Student: The target is a phage tail assembly protein from Pseudomonadota.

Target sequence: MTSPAEIAAVTSNGPRTETVSLVEPIVRGETTIPSITIRKPRGGELRDLNLQDVAASNVAALLKVIPRISNPPLTDDEADMLDPADLMEIGGIIRGFFMTAAERQAIAMLIAEHQPKS

Starting minibinder sequence: SEAEKRFKRLLQKYLYLFLELLLEKGGNLMFVSFEDFKEKVKENSPEKVSEEMYLVFFTIIMTAIDIYIKQNGGLDEEDIREIMEKVKKSM

A model of the two together, with the target as the first chain:
Amino acid sequence: MTSPAEIAAVTSNGPRTETVSLVEPIVRGETTIPSITIRKPRGGELRDLNLQDVAASNVAALLKVIPRISNPPLTDDEADMLDPADLMEIGGIIRGFFMTAAERQAIAMLIAEHQPKS
Amino acid sequence: SEAEKRFKRLLQKYLYLFLELLLEKGGNLMFVSFEDFKEKVKENSPEKVSEEMYLVFFTIIMTAIDIYIKQNGGLDEEDIREIMEKVKKSM
């Protein structure tokens, strides 16, 4: 059975930020950025972007939105250097920001139905 | 309700098709795009769905798989096939 904490995390209203530990830290001069915090995009941060592309984890859309919503703010060149695994994780975080309660409930149902028995 | 039952049926069918596509991509989730998913579903499911709903199903399935991977340490080809068989039996 899926633990109550795991179900609650899926079915709750999502947090407004999430932190990613980067598989490949970003080099910035003499320092590195080992993690970034991604916040929920607002309308201005989605300017010139198709919301469906962002929600679907379209790479070009992700590379454009990440500099606008990361802390520390990445440059476009720094976003271009993100490892594909980090891009995929960030895309999932952003996708989670846009989920409705009904969608979260459907996710919880799928997880409960397909848990391997350990 | 009938709408809820239809949604659950489509979700299971679309999960099956997503996992089939995932196997075609060598089990690597990074190579499964929304456009590939939408094309796979349109070619293999005759039931009409509004254009907005493909993204809804995609986001639900992708997120469920992300969580499965985190909870189970991965999703290998054997896992994918087991889930597909379970879904197929329920359809």

All structures and binding changes here are computed predictions, unconfirmed by measurement.

Is the design with L55R a better binder than the start, worse, or equivalent?

Tutor: A far worse binder, by prediction. L55, in the binder's third helix, rests against target Q52 and A56, and with arginine no reliable complex emerges. A long, charged side chain probably suits that spot poorly. The start remains the reference, the best design so far, on which each new one is built.

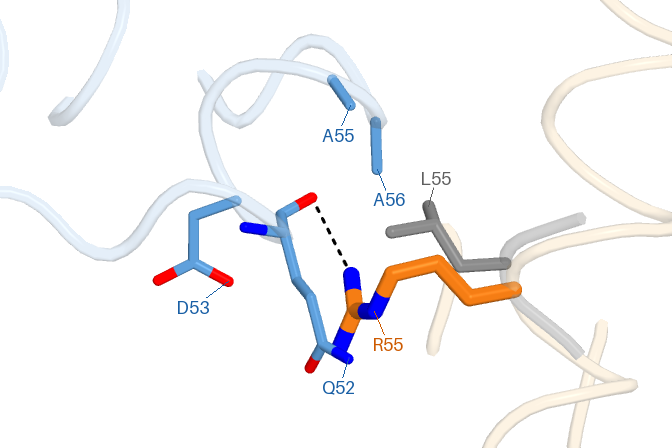
L55R beside target Q52, D53, A55 and A56, with the old side chain gray, the new orange and target residues blue. In every panel, a dashed line is a polar contact in that particular model; the text follows the consensus of the predictions, so the two can differ.

Student: Does V56L leave binding unchanged?

Tutor: No, predicted binding goes down. Both side chains touch target E103. Elsewhere, binder K8 gains a salt bridge to target E113, while binder K86 loses its hydrogen bond to that residue's backbone. This exchange doesn't clearly explain the drop.

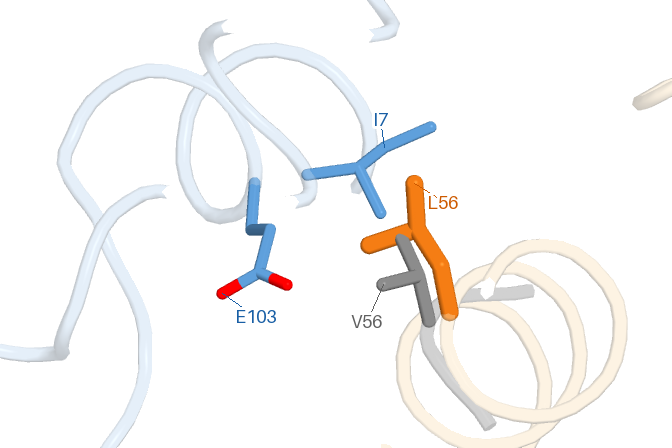
V56L with target I7 and E103.

Student: After K8E, L11N, D66N and I67P, does binding go down?

Tutor: Yes, it is predicted to fall steeply. In the reference, these binder positions meet target M109, L110, R95 and the V10/I111 pair, respectively; the new design has no dependable placement. Proline may disrupt the third helix and asparagine removes a hydrophobic side chain at 11, but neither effect is isolated.

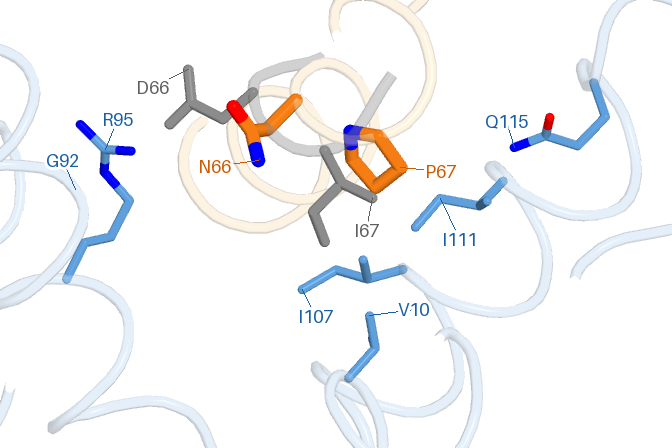
D66N and I67P laid onto the reference pose, near target V10, R95 and I111.

Student: Label I60L, Y68F, Q71M and K86P together as gain, loss or neutral.

Tutor: A predicted loss. Binder F68 reaches more of the target, adding I111, H114 and Q115. However, L60 loses target A106, and M71 and P86 give up hydrogen bonds to target Q115 and the E113 backbone. The added packing apparently fails to compensate.

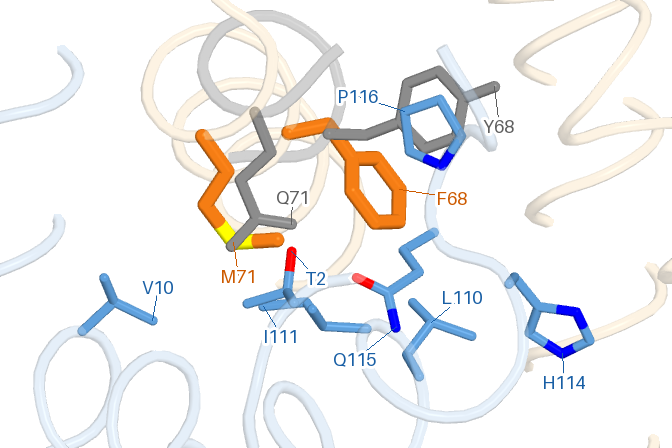
Y68F and Q71M among target T2, I111, H114, Q115 and P116.

Student: Would you expect M62L to destabilise the complex?

Tutor: No, the complex is likely stabilised. Leucine lies against target R95 as methionine does, and binder T59 gains contact with target A55. The less flexible leucine may settle this stretch of helix. This design becomes the reference.

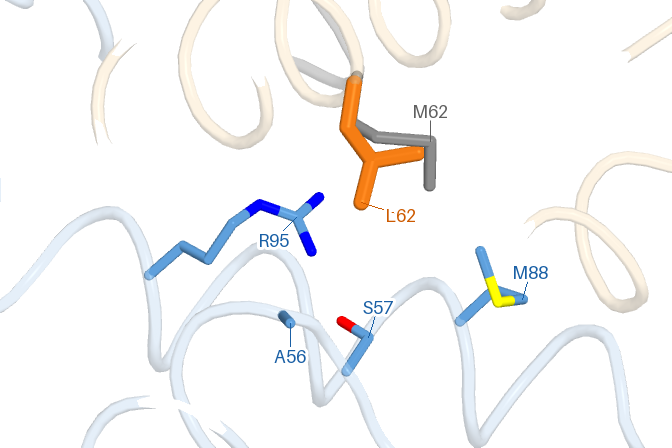
M62L near target A56, S57, M88 and R95.

Student: How would A64V change the interaction?

Tutor: It is expected to weaken it. Alanine touches target L110, and valine adds I107 and I111. Farther away, binder L15 leaves target H114 and binder L29 leaves target M88, suggesting that the extra bulk shifts a snug fit.

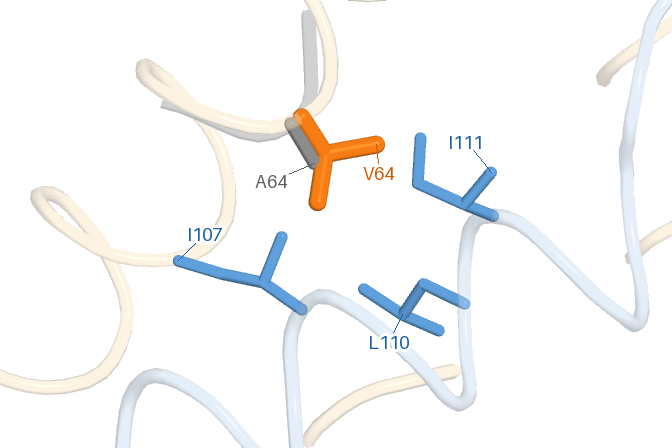
A64V facing target I107, L110 and I111.

Student: Evaluate L15I: better, worse or equivalent?

Tutor: Worse, as modelled. This first-helix position switches from target H114 to L110, and binder F7 loses target A106. Isoleucine branches closer to the backbone, which may alter how the helix sits.

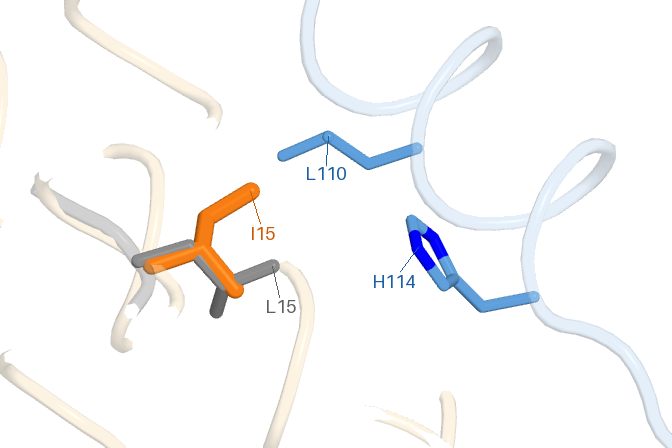
L15I with target L110 and H114.

Student: Do L29Q, L55P, D66P and K70R leave binding unchanged?

Tutor: No, computed binding drops sharply. Binder Q29 still meets target M88, and R70 keeps the salt bridge to target E89. But P55 loses target A56, and P66 loses the salt bridge to target R95. Prolines distorting the third helix are a plausible cause, though untested separately.

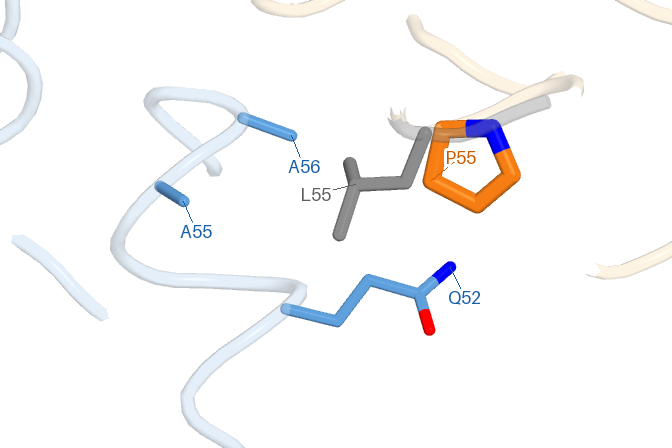
L55P beside target Q52, A55 and A56.

Student: Does binding go down after I61W?

Tutor: Yes, greatly, in the prediction. Binder I61, in the third helix, only grazes target L110, and the tryptophan design yields no trustworthy bound structure. There may be no room for so large a ring.

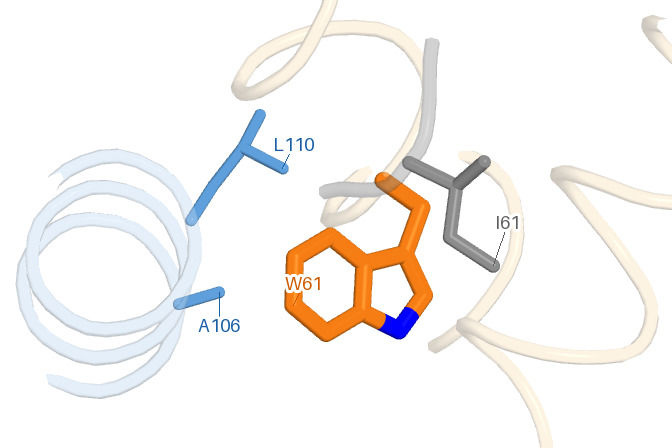
I61W near target A106 and L110.

Student: Is the design with L11I, Q12L, N72D and V87K a gain, a loss or neutral?

Tutor: A computed loss. Binder I11 and D72 keep their target partners, L110 and P116. L12 cannot make glutamine's hydrogen bond to target E113, and K87 loses a faint contact with target H114, although binder Y16 gains a hydrogen bond there. The lost bond may matter, but no replacement can be singled out.

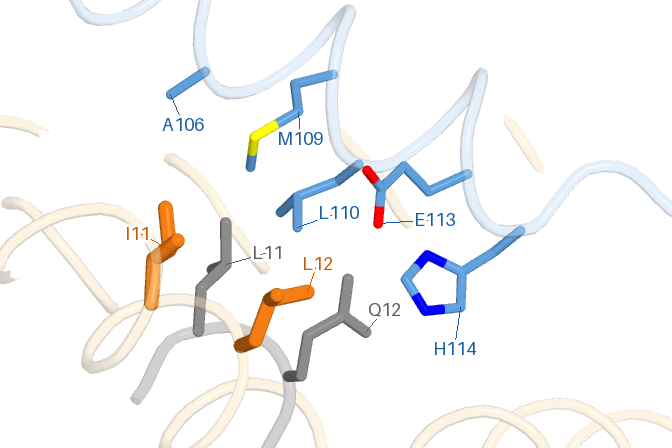
L11I and Q12L opposite target L110, E113 and H114.

Student: Would you expect N72Q to destabilise the complex?

Tutor: No, stability likely stays about the same. Either amide sits against target P116, so the extra length seems to add nothing. The reference keeps N72.

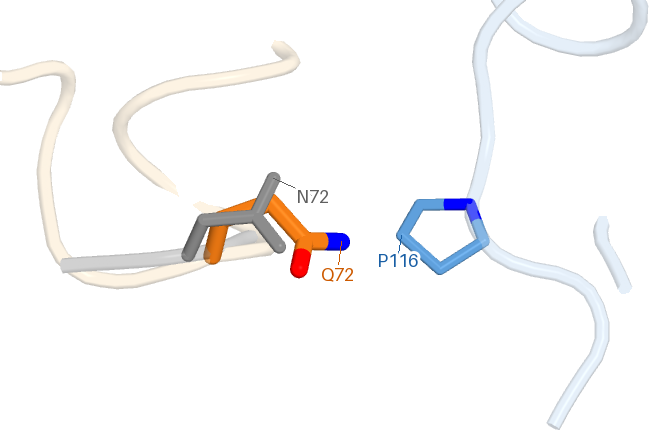
N72Q next to target P116.

Student: How would L11F, L15R, L29V and Q71M change the interaction?

Tutor: They are predicted to weaken it severely. The reference's three leucines cover target L110, H114 and M88, and its Q71 hydrogen-bonds to target Q115. With all four replaced, no convincing arrangement is found, leaving each one's share unclear.

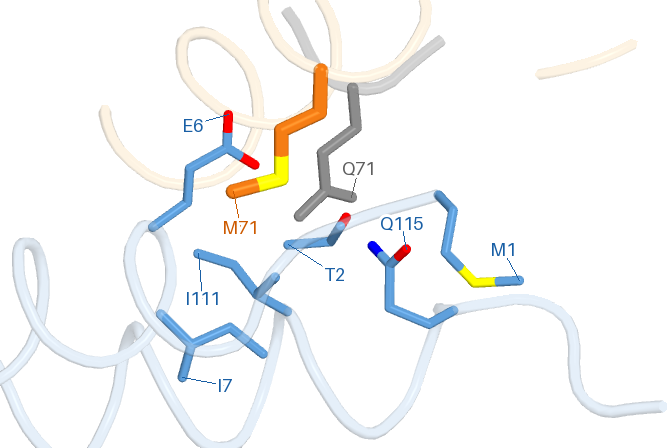
Q71M near target T2, I111 and Q115.

Student: Does D66Q give a better, worse or equivalent binder?

Tutor: A better one, by prediction. Aspartate forms a salt bridge with target R95, whereas glutamine hydrogen-bonds to both R95 and the target's M88 backbone. Its longer reach and ability to donate a hydrogen bond seem to outweigh the lost charge, even as binder F34 and V56 lose their contacts. D66Q joins M62L in the reference.

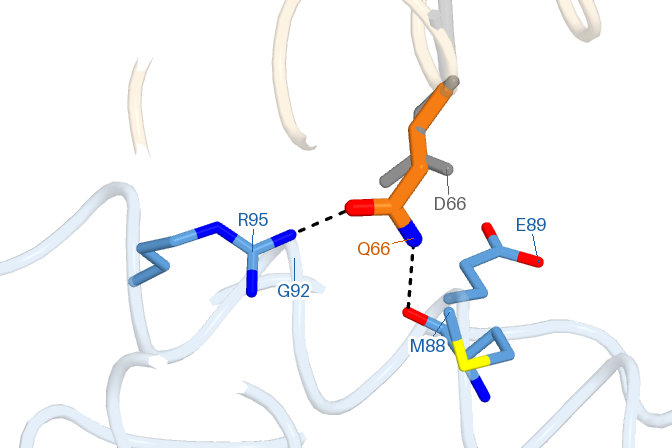
D66Q among target M88, E89, G92 and R95.

Student: Does M30L leave binding unchanged?

Tutor: Yes, essentially unchanged in the model. From this binder loop, either hydrophobic side chain covers target V59, P84 and M88. The reference stays as it is.

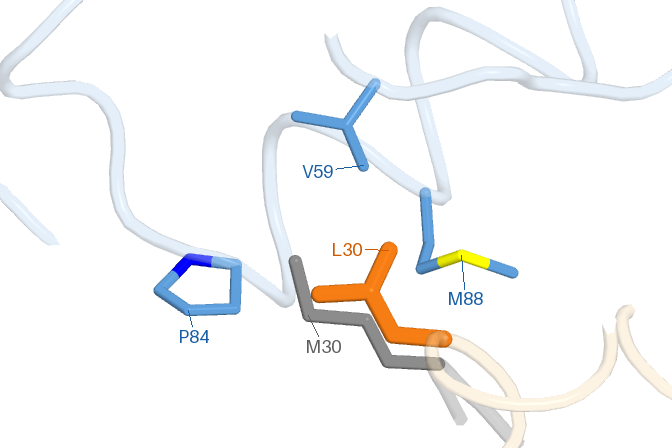
M30L with target V59, P84 and M88.

Student: With M30L, F31G, T63S and S90K together, does binding go down?

Tutor: No, predicted binding goes up instead. Binder K90, in the fourth helix, forms a salt bridge with target E113 where serine has no lasting contact, while binder K86 loses its bond to that residue's backbone. S63 keeps the hydrogen bond to target R95 but loses M99, and binder Q12 gains a hydrogen bond to target H114. Position 30 keeps its partners, and 31 has no stable one before or after. The salt bridge may help, but only M30L has a separate result, and it is neutral. All four enter the reference.

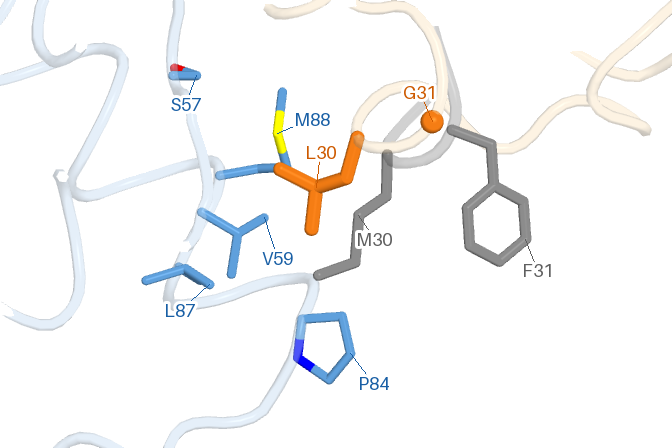
M30L and F31G near target V59, P84 and M88.

Student: Label L30A, E39V, K42L and L62A together as gain, loss or neutral.

Tutor: A large predicted loss, with no credible docked structure. In the reference, binder L30 covers target V59, P84 and M88, and L62 lies along target R95, while 39 and 42 make no sustained contact. Shortening both leucines probably removes important packing, though the second-helix replacements could also contribute.

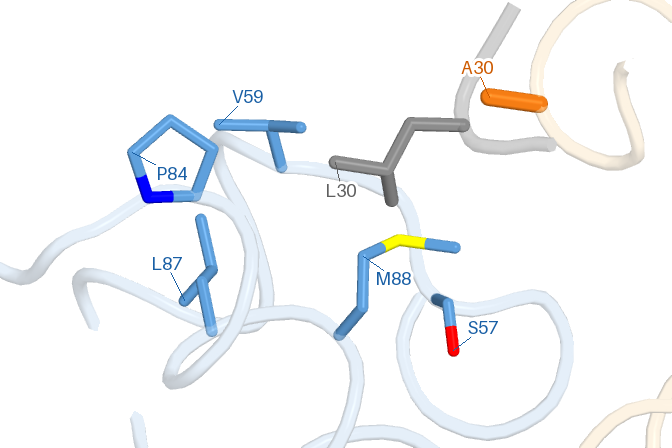
L30A facing target V59, P84 and M88.

Student: Which design is best overall?

Tutor: The one carrying M30L, F31G, M62L, T63S, D66Q and S90K, which is predicted to bind far better than the start and has a confidently modelled interface.

Final sequence: SEAEKRFKRLLQKYLYLFLELLLEKGGNLLGVSFEDFKEKVKENSPEKVSEEMYLVFFTIILSAIQIYIKQNGGLDEEDIREIMEKVKKKM

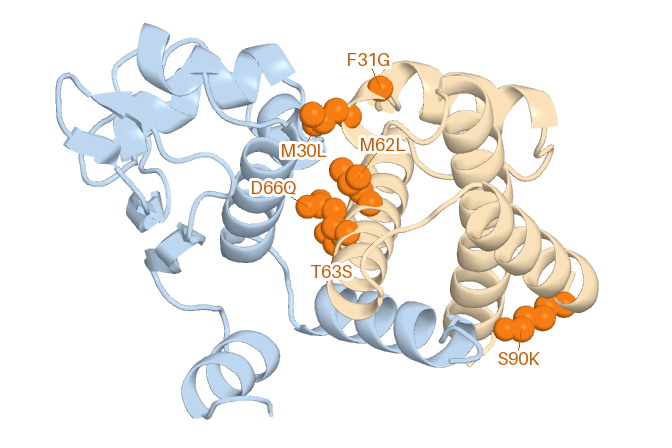
The final complex, target pale blue and binder pale orange, with side chains that differ from the start as orange spheres.

Student: What does this target want from a binder?

Tutor: The predictions favor an intact third helix carrying much of the interface. Binder L55 and F58 meet target Q52 and A56, while I60, a small A64 and I67 line the target's hydrophobic A106, I107, L110 and I111. Around target R95, they favor leucine at binder position 62 and hydrogen-bonding side chains at 63 and 66, notably glutamine at 66.

On the flanks, they favor binder leucines at 11 and 15 against target L110 and H114, and leucine or methionine at 30 for the target's V59, P84 and M88 patch. The best design also pairs binder Q12 and K90 with target E113, and K70 with target E89.

They disfavor arginine at 55, isoleucine at 15 and extra bulk at 56, 61 and 64. Helix prolines and alanines at 30 and 62 also look risky, though they appear only alongside other replacements. Touching more of the target does not by itself improve predicted binding.